# Editing a nanobody against an Hpt domain-containing protein

The target is an Hpt domain-containing protein from Roseibium.

Target sequence: MVDAFDGRITELTAAFTKRLAAELDMLEKFGQELENSAADAAMFDRVCHVVHRLAGSSRVFGFGELTAPAQEVETLIANKAAPERIAEGTRQLADDIRRSISH

Starting nanobody (the binder), numbered sequentially along the chain: QVKLQESGGGLVQPGESLTLSCAVSVRGFENAALGWYRQAPGKQREMVASIGSWGRTRYLDSVKGRFTVSRDNTKNTVKLQMNSLKPEDTAIYYCNALAWAGGPLENYWGQGTQVTVSS

Predicted starting complex, target first:
């Protein structure tokens, strides 16, 4: 039972880390779209989902440094900030993710 | 109610200039991101130029140095100065705005204006 539990935690953390790489690519693409004065509605919905999850869960999986930048993007969206500000926050979050997974 | 109206398209010779203008009626214009996209027959719509609410601009590589985007927040307009036009610039040009306009963040598009550069 203990070995199965440890194996599950390791798998969940590995899955979180792998998902983070895909989310980095999506966030970079989203930021570029905003800078081009555009936004795909489906991608925007996924970004909202992603930043909410990162704000809530990153600390649990050892990526606590992502909590604040994810919360910042979430707050900018909630406050209907100008697209340029959301793009800047998204770029900062993407940079932080890249740094976190490049070890 | 959101409305974008382009003007200034037409038929020109290679090397000539055109100025496109777009009147933008959108709530929160000063916070909107604005831009120009184009679509040639058989091709996907592509970004030509964008301008953010703080004036930062971006350009398609093939138009850099020839095209200039600007915005006037007092007249609610965005303009595209197109110099040294080439046959490859022939397309329908669309004005766009990315804005919250009382709802979710959305793209708003004009009807388009034709630019034709004779070959």
């Amino acid at each position: 039972m203990v070995d199965a539990f440890d194996g599950r935690i390791t798998e969940l953390t590995a899955a979180f880390t792998k998902r983070l790489a895909a989310e980095l690519d999506m966030l970079e693409k989203f930021g570029q779209e905003l800078e081009n004065s555009a936004a795909d509605a489906a991608m925007f919905d996924r970004v909202c989902h992603v930043v909410h999850r990162l704000a809530g869960s990153s600390r649990v999986f050892g990526f606590g440094e992502l909590t604040a930048p994810a919360q910042e993007v979430e707050t900018l969206i909630a406050n209907k900030a100008a697209p340029e500000r959301i793009a800047e926050g998204t770029r900062q979050l993407a940079d932080d993710i890249r740094r976190s997974i490049s070890h | 109610q959101v409305k974008l109206q382009e003007s200034g398209g037409g038929l020109v010779q290679p090397g000539e200039s055109l100025t496109l203008s777009c009147a933008v009626s959108v709530r929160g214009f000063e916070n909107a991101a604005l831009g120009w996209y184009r679509q040639a027959p058989g091709k996907q719509r592509e970004m030509v130029a964008s301008i953010g609410s703080w004036g930062r601009t971006r350009y398609l590589d093939s138009v850099k140095g020839r095209f200039t985007v600007s915005r006037d927040n007092t007249k609610n307009t965005v303009k595209l100065q197109m110099n040294s036009l080439k046959p490859e610039d022939t397309a329908i040009y669309y004005c766009n705005a990315l804005a919250w306009a009382g709802g979710p963040l959305e793209n708003y598009w004009g009807q388009g204006t034709q630019v034709t550069v004779s070959s």

All structures and binding outcomes here are computed predictions, with no laboratory measurement behind them.

## Gly52Asn, Leu98Arg and Leu105Ala

These edits are predicted to weaken binding greatly. In the starting binder, Gly52 in CDR2 grazes target Glu84. In CDR3, Leu98 lies against target Leu34, Ser37, Ala38, Ala39 and Pro83, while Leu105 rests on target Phe44.

The variant has no reliable pose, so its contacts are unknown. Arginine plausibly brings too much length and charge to a largely nonpolar patch, and alanine offers Phe44 little surface. The starting design remains the running best.

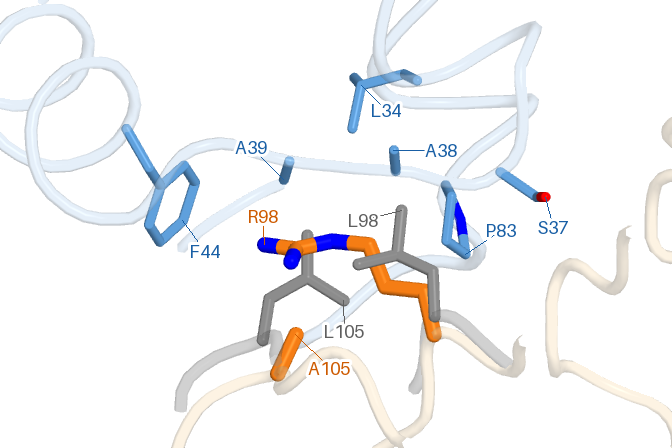
Leu98Arg and Leu105Ala laid onto the earlier pose near target Leu34, Phe44 and Pro83, with old side chains gray, new ones orange and target residues blue. Here and below, any dashes link polar atoms that lie close in one sampled model; a bond that most other predictions lack is treated as absent in the text.

## Asn31Met and Asn107Trp

This variant's modelled engagement with the target fades sharply. Binder Asn31 in CDR1 originally touches target Ala82, and Asn107 in CDR3 hydrogen-bonds to the backbone of target Ala39. Both replacements are larger and greasier, and no dependable pose emerges. Tryptophan may be too bulky to make that close polar contact. Neither edit is kept.

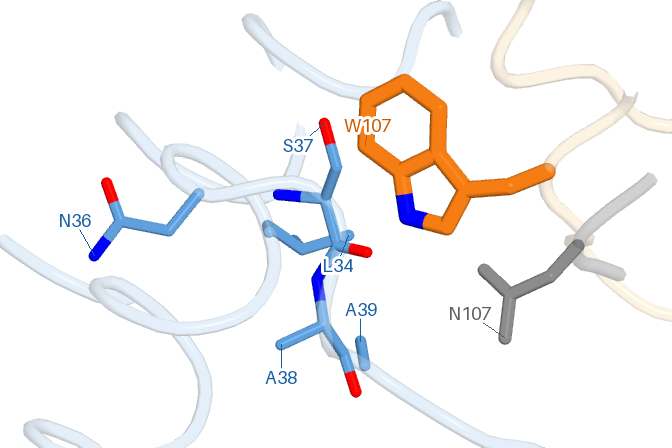
Asn107Trp beside target Ser37, Ala38 and Ala39.

## Asn31Phe and Leu105Glu

With these edits, predicted affinity is much worse. Binder position 31 gains an aromatic ring next to target Ala82, and a carboxylate replaces the leucine on target Phe44. The complex cannot be modelled with confidence. Burying a charge against a phenyl ring is generally costly, though either edit could be responsible. The starting design stays.

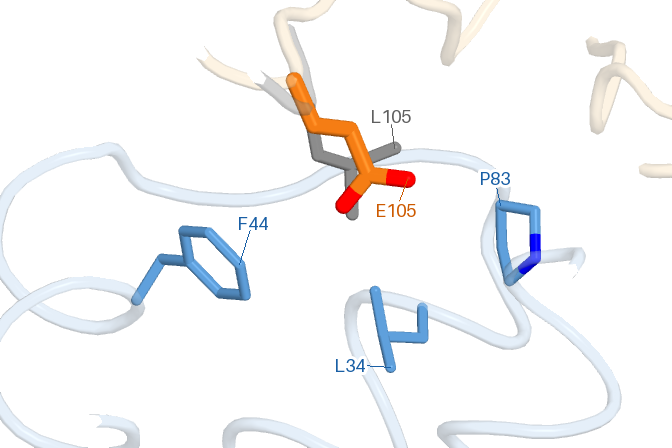
Leu105Glu laid onto the earlier pose, with target Leu34, Phe44 and Pro83.

## Leu98Val and Asn107Thr

This variant is expected to gain affinity for the target. Binder Val98 gives up target Leu34 but still fits against Ser37, Ala38, Ala39 and Pro83. Binder Thr107 keeps the hydrogen bond to the backbone of target Ala39 and adds another between the two main chains.

Elsewhere in CDR3, Trp100 now reaches target Phe44 and Ile86, and Pro104 also meets Phe44. The shorter side chains may let the loop settle more snugly, although their contributions cannot be separated. Both edits are carried forward in the new running best.

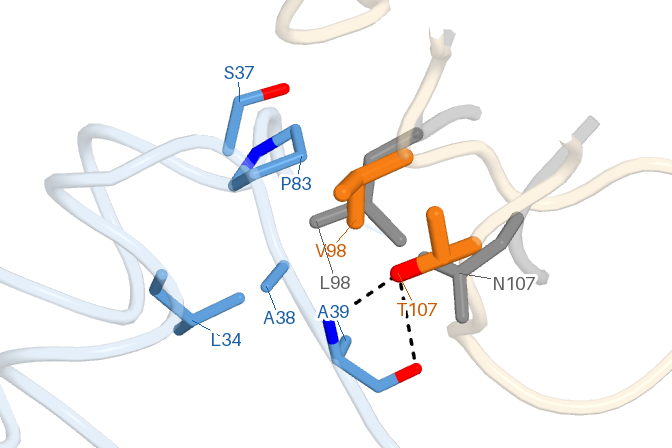
Leu98Val and Asn107Thr with target Leu34, Ser37, Ala38, Ala39 and Pro83.

## Leu34Ile, Arg56Met and Val98Ile

The predicted affinity of this variant trails that of the running best by a wide margin. Binder Ile34 in CDR1 preserves a backbone hydrogen bond to target Ser37. Met56 in CDR2 removes a positive charge near target Arg91 but makes no lasting contact. Ile98 reaches target Leu34 and loses Ala38.

Binder Asn96 also loses a hydrogen bond to target Ser37, and Ser50 no longer lies against target Asn36. These losses may outweigh both the charge relief and a few new contacts. The edits are dropped.

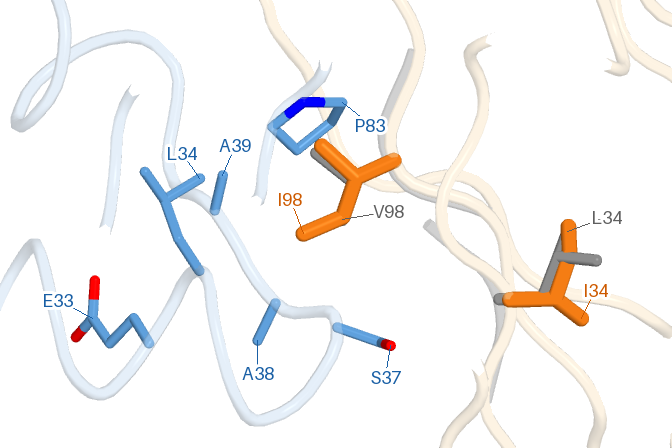
Val98Ile and Leu34Ile near target Leu34, Ser37, Ala39 and Pro83.

## Arg56Leu, Asn96Gln and Leu105Ile

Binding after these edits is greatly reduced, going by the prediction. In the running best, binder Arg56 sits near target Arg91, Asn96 in CDR3 hydrogen-bonds to target Ser37, including its backbone, and Leu105 touches target Phe44.

No trustworthy pose shows what replaces these contacts. Glutamine retains the amide but holds it one carbon farther out, which could spoil the hydrogen-bond geometry. The running best stands.

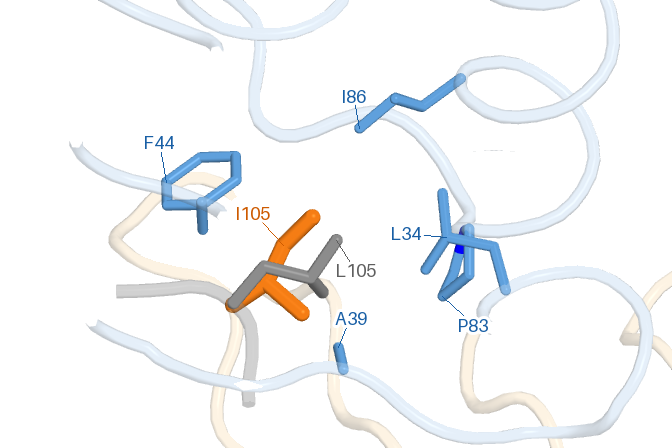
Leu105Ile laid onto the earlier pose near target Leu34, Phe44 and Pro83.

## Val98Ala and Leu105Phe

This pair is computed to weaken binding severely. Binder Ala98 retains only target Ser37 from the patch that valine covers. Phe105 spreads across target Leu34, Ala39, Phe44 and Pro83, and its main chain bonds to that of target Ala41.

However, binder Leu34 loses its backbone bond to target Ser37, Pro104 leaves target Phe44, and Glu106 leaves target Ala41. A broader footprint at one position apparently cannot repay the losses around it. Neither edit is kept.

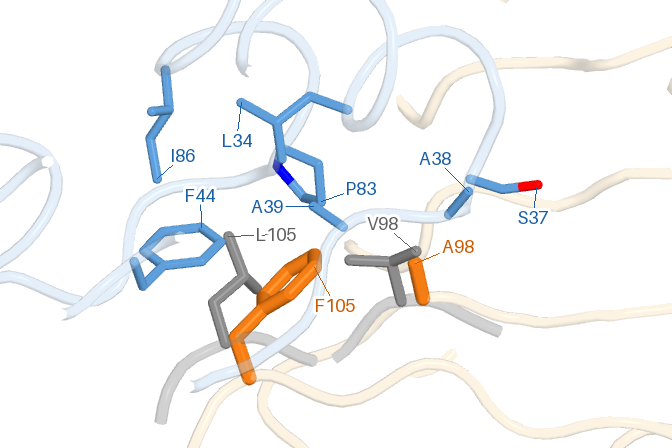
Leu105Phe and Val98Ala with target Leu34, Ser37, Ala39, Phe44 and Pro83.

## Ser50Arg and Leu105Ile

The variant's predicted engagement with the target falls steeply. Binder Ser50 in CDR2 normally hydrogen-bonds to the backbone of target Glu35 and nestles against Asn36. Arginine might seem a good partner for glutamate, but a close backbone contact probably leaves little room for it. With the leucine on target Phe44 also altered and no reliable pose, the cause stays uncertain. The running best is unchanged.

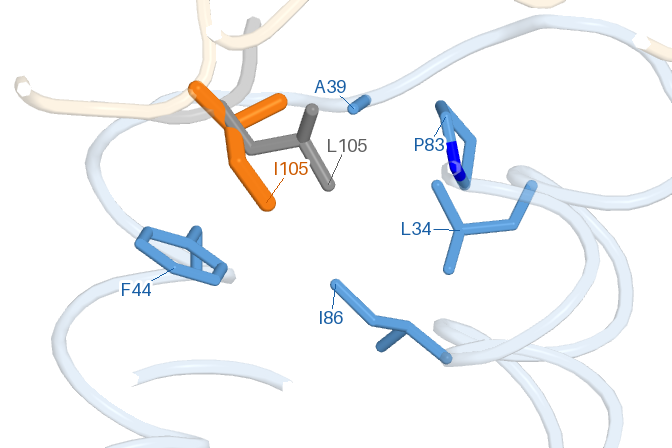
Leu105Ile laid onto the earlier pose, with target Ala39, Phe44 and Ile86.

## Ser50Lys, Ser53Asp and Thr107Pro

For this combination, computed affinity is far worse. Binder Lys50 bonds to target Ser37 in place of the Glu35 backbone. In CDR2, Ser53 only brushes target Ala82 and Glu84, whereas Asp53 touches Ala82 and forms a salt bridge with Arg85, at the price of lying near negatively charged Glu84.

Binder Pro107, which has no hydrogen to donate, lies against target Ser37, Ala38 and Ala39 without threonine's hydrogen bonds. Backbone bonds from binder Leu34 and Trp54 disappear too. The salt bridge seems too little compensation, and the edits are dropped.

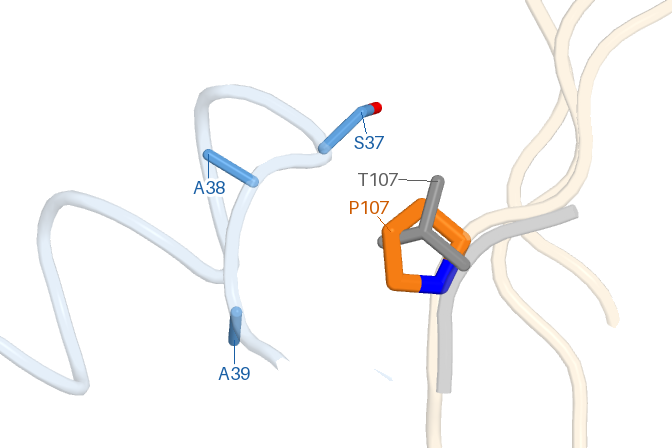
Thr107Pro beside target Ser37, Ala38 and Ala39.

## Arg56Pro, Asn96Tyr and Val98Ile

This variant is expected to lose much of its affinity. Binder Pro56 removes the charge near target Arg91 without finding a stable partner. Tyr96 still bonds to target Ser37 but loses asparagine's bond to its backbone. Ile98 gains target Leu34 while giving up Ala38 and Ala39.

Binder Leu34 also loses its backbone bond to target Ser37, suggesting that the larger side chains disturb the fit around this target loop. The running best stays.

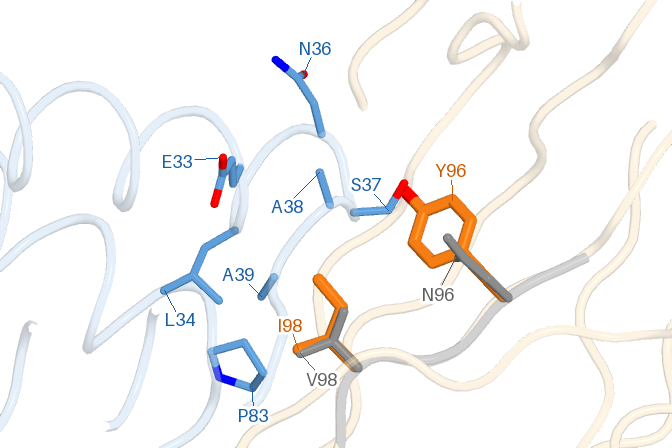
Val98Ile and Asn96Tyr near target Leu34, Asn36, Ser37 and Pro83.

## Gly52Asn and Glu106Ala

The predicted affinity conferred by these edits roughly equals that of the running best. Binder Asn52 makes fuller contact with target Glu84 than glycine does. In CDR3, Ala106 only skims target Ala39 and Ala41, where glutamate rests against Ala41.

Binder Ser53 gains a hydrogen bond to target Glu84 as Trp54 loses one, and Arg56 is no longer close to target Arg91. The exchanges appear to balance, so the edits are not carried forward. This tolerance also suggests that Gly52Asn was not the main problem in the first variant.

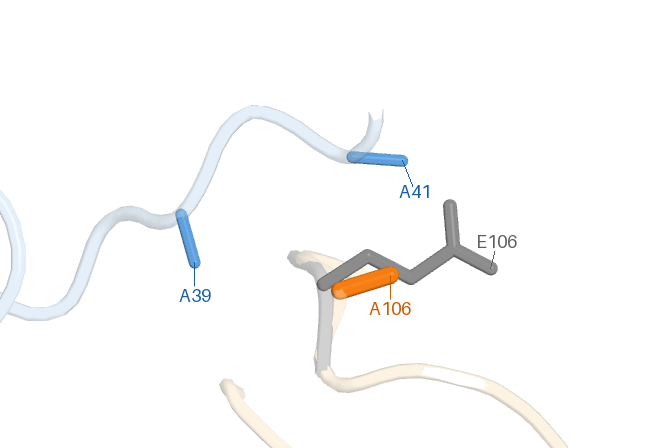
Glu106Ala with target Ala39 and Ala41.

## Gly52Pro and Leu105Pro

In the model, binding after these edits is drastically reduced. They replace the binder glycine near target Glu84 and the leucine on target Phe44, and no credible pose results. Proline restricts the main chain and removes its amide hydrogen, so either CDR2 or CDR3 may be unable to hold its shape. Both edits are discarded.

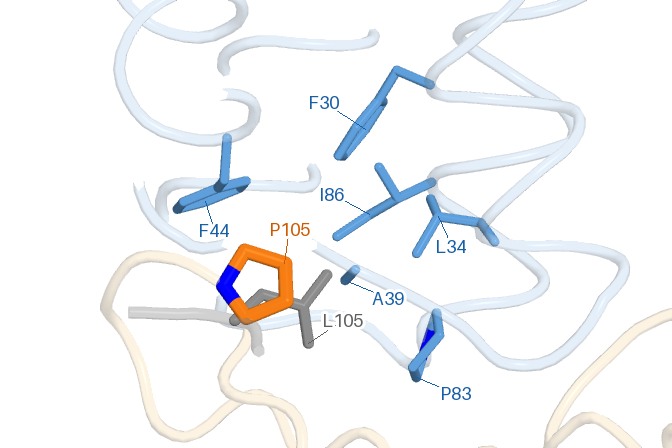
Leu105Pro laid onto the earlier pose near target Leu34, Phe44 and Pro83.

## Val98Tyr and Trp100Phe

These edits are predicted to weaken binding substantially. In the running best, binder Trp100 contacts target Phe44, Ile77, Lys80 and Ile86 and hydrogen-bonds to the backbone at Lys80 and Ala81. Phenylalanine is smaller and lacks the indole NH. Tyrosine, meanwhile, may crowd the space that binder Val98 fills between target Ser37 and Pro83. Without a dependable pose, neither explanation can be checked. The running best holds.

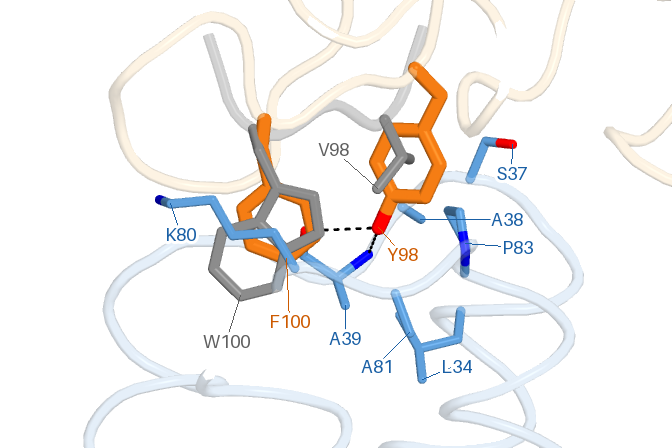
Val98Tyr and Trp100Phe with target Ser37, Lys80, Ala81 and Pro83.

## Leu34Trp and Leu105Ile

This variant's modelled engagement with the target declines sharply. Binder Trp34 keeps the backbone bond to target Ser37, and Ile105 keeps target Phe44 while adding Pro83. Binder Ser53 gains a bond to target Glu84, and Glu106 loses target Ala41.

These modest changes do not explain so large a drop. Position 34 usually faces a nanobody's core, where tryptophan might cause strain. Neither edit is kept.

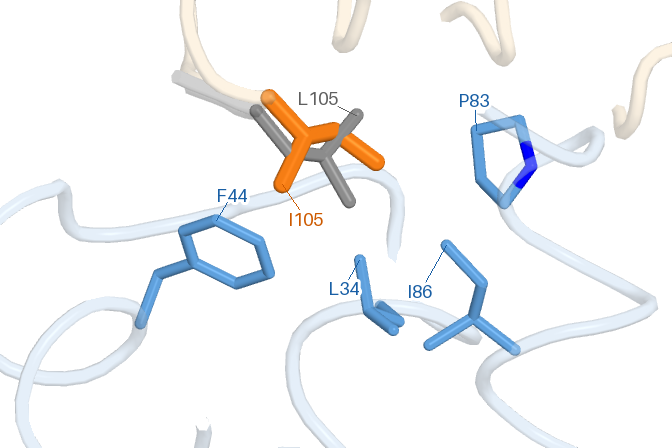
Leu105Ile with target Leu34, Phe44, Pro83 and Ile86.

## Asn31Val and Glu106Trp

Predicted affinity with this pair is much worse. Binder Asn31 only lightly touches target Ala82 and Pro83 in the running best, and Glu106 rests on target Ala41. The variant cannot be placed reliably. Since alanine is tolerated at 106 alongside Gly52Asn, losing the charge is a less likely cause than tryptophan's bulk or the change at 31. The edits are dropped.

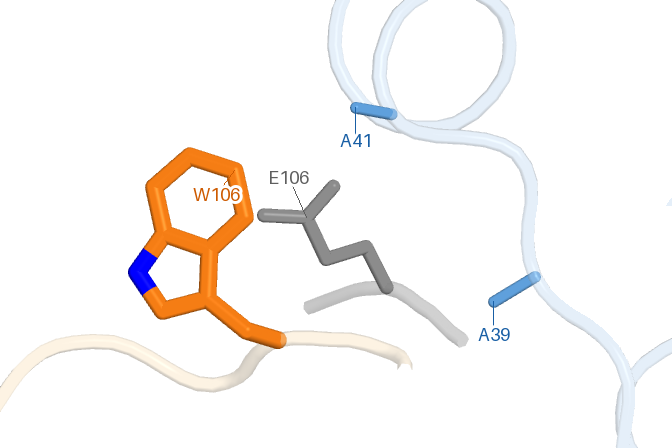
Glu106Trp laid onto the earlier pose beside target Ala39 and Ala41.

## Trp54Glu, Arg58His and Pro104Ser

This variant is predicted to gain affinity for the target. In CDR2, Glu54 keeps tryptophan's backbone bond and contact with target Glu84, despite bringing like charges together. His58 still lies against target Glu35 but trades arginine's salt bridge for a hydrogen bond to the backbone. In CDR3, Ser104 stays on target Phe44.

Binder Arg56 and Gly102 gain backbone bonds to target Glu84 and Lys80, respectively. Against that, binder Leu34 loses its bond to target Ser37, Glu106 leaves target Ala41, and Thr107 loses its main-chain bond to target Ala39. The loops may sit better overall, but the contacts do not clearly explain the gain. All three edits are carried forward.

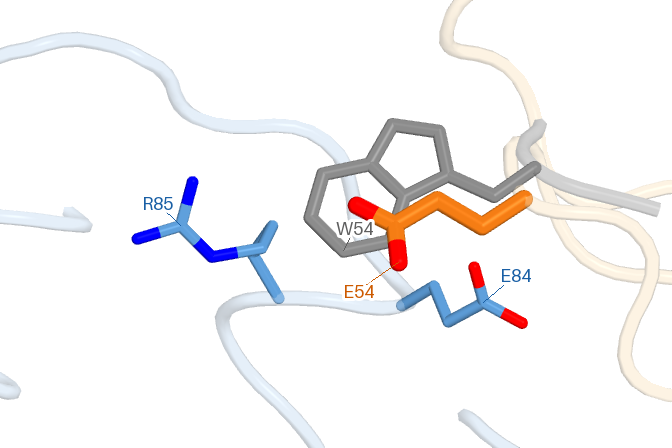
Trp54Glu with target Glu84 and Arg85.

## The best design

The best design overall carries Trp54Glu, Arg58His, Leu98Val, Pro104Ser and Asn107Thr. It is predicted to bind better than the start, with a confidently modelled interface.

Final sequence: QVKLQESGGGLVQPGESLTLSCAVSVRGFENAALGWYRQAPGKQREMVASIGSEGRTHYLDSVKGRFTVSRDNTKNTVKLQMNSLKPEDTAIYYCNAVAWAGGSLETYWGQGTQVTVSS

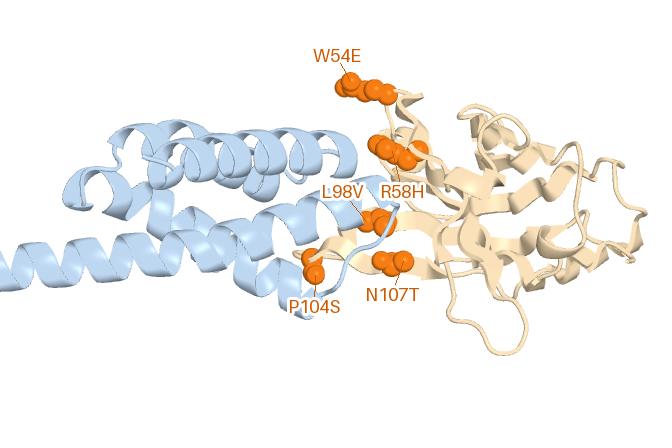
The whole final complex, with the target pale blue, the binder pale orange and side chains that differ from the start as orange spheres.

## What this target wants from a binder

The predictions favor compact hydrogen-bonding side chains along the target's stretch from Glu35 to Ala39. Binder Ser50 and His58 engage the backbone of target Glu35, Asn96 holds target Ser37, and Thr107 meets target Ala39. From the binder's framework, Tyr37 and Met47 add contacts with target Asn36.

They also favor a closely fitted nonpolar CDR3: valine at 98 against the target's loop and Pro83, tryptophan at 100 for both its broad ring and its hydrogen bonding, and leucine at 105 on target Phe44. Around target Glu84, the binder's main chain appears to matter more than charge matching.

The changes to avoid are long cations at binder position 50, hydrophobic replacements for Asn31, very large or very small residues at 98, and new prolines in the binding loops. Every variant replacing binder Leu34, Arg56, Asn96 or Leu105 also fares far worse in prediction. Because the edits always come in groups, these preferences are inferences about individual positions.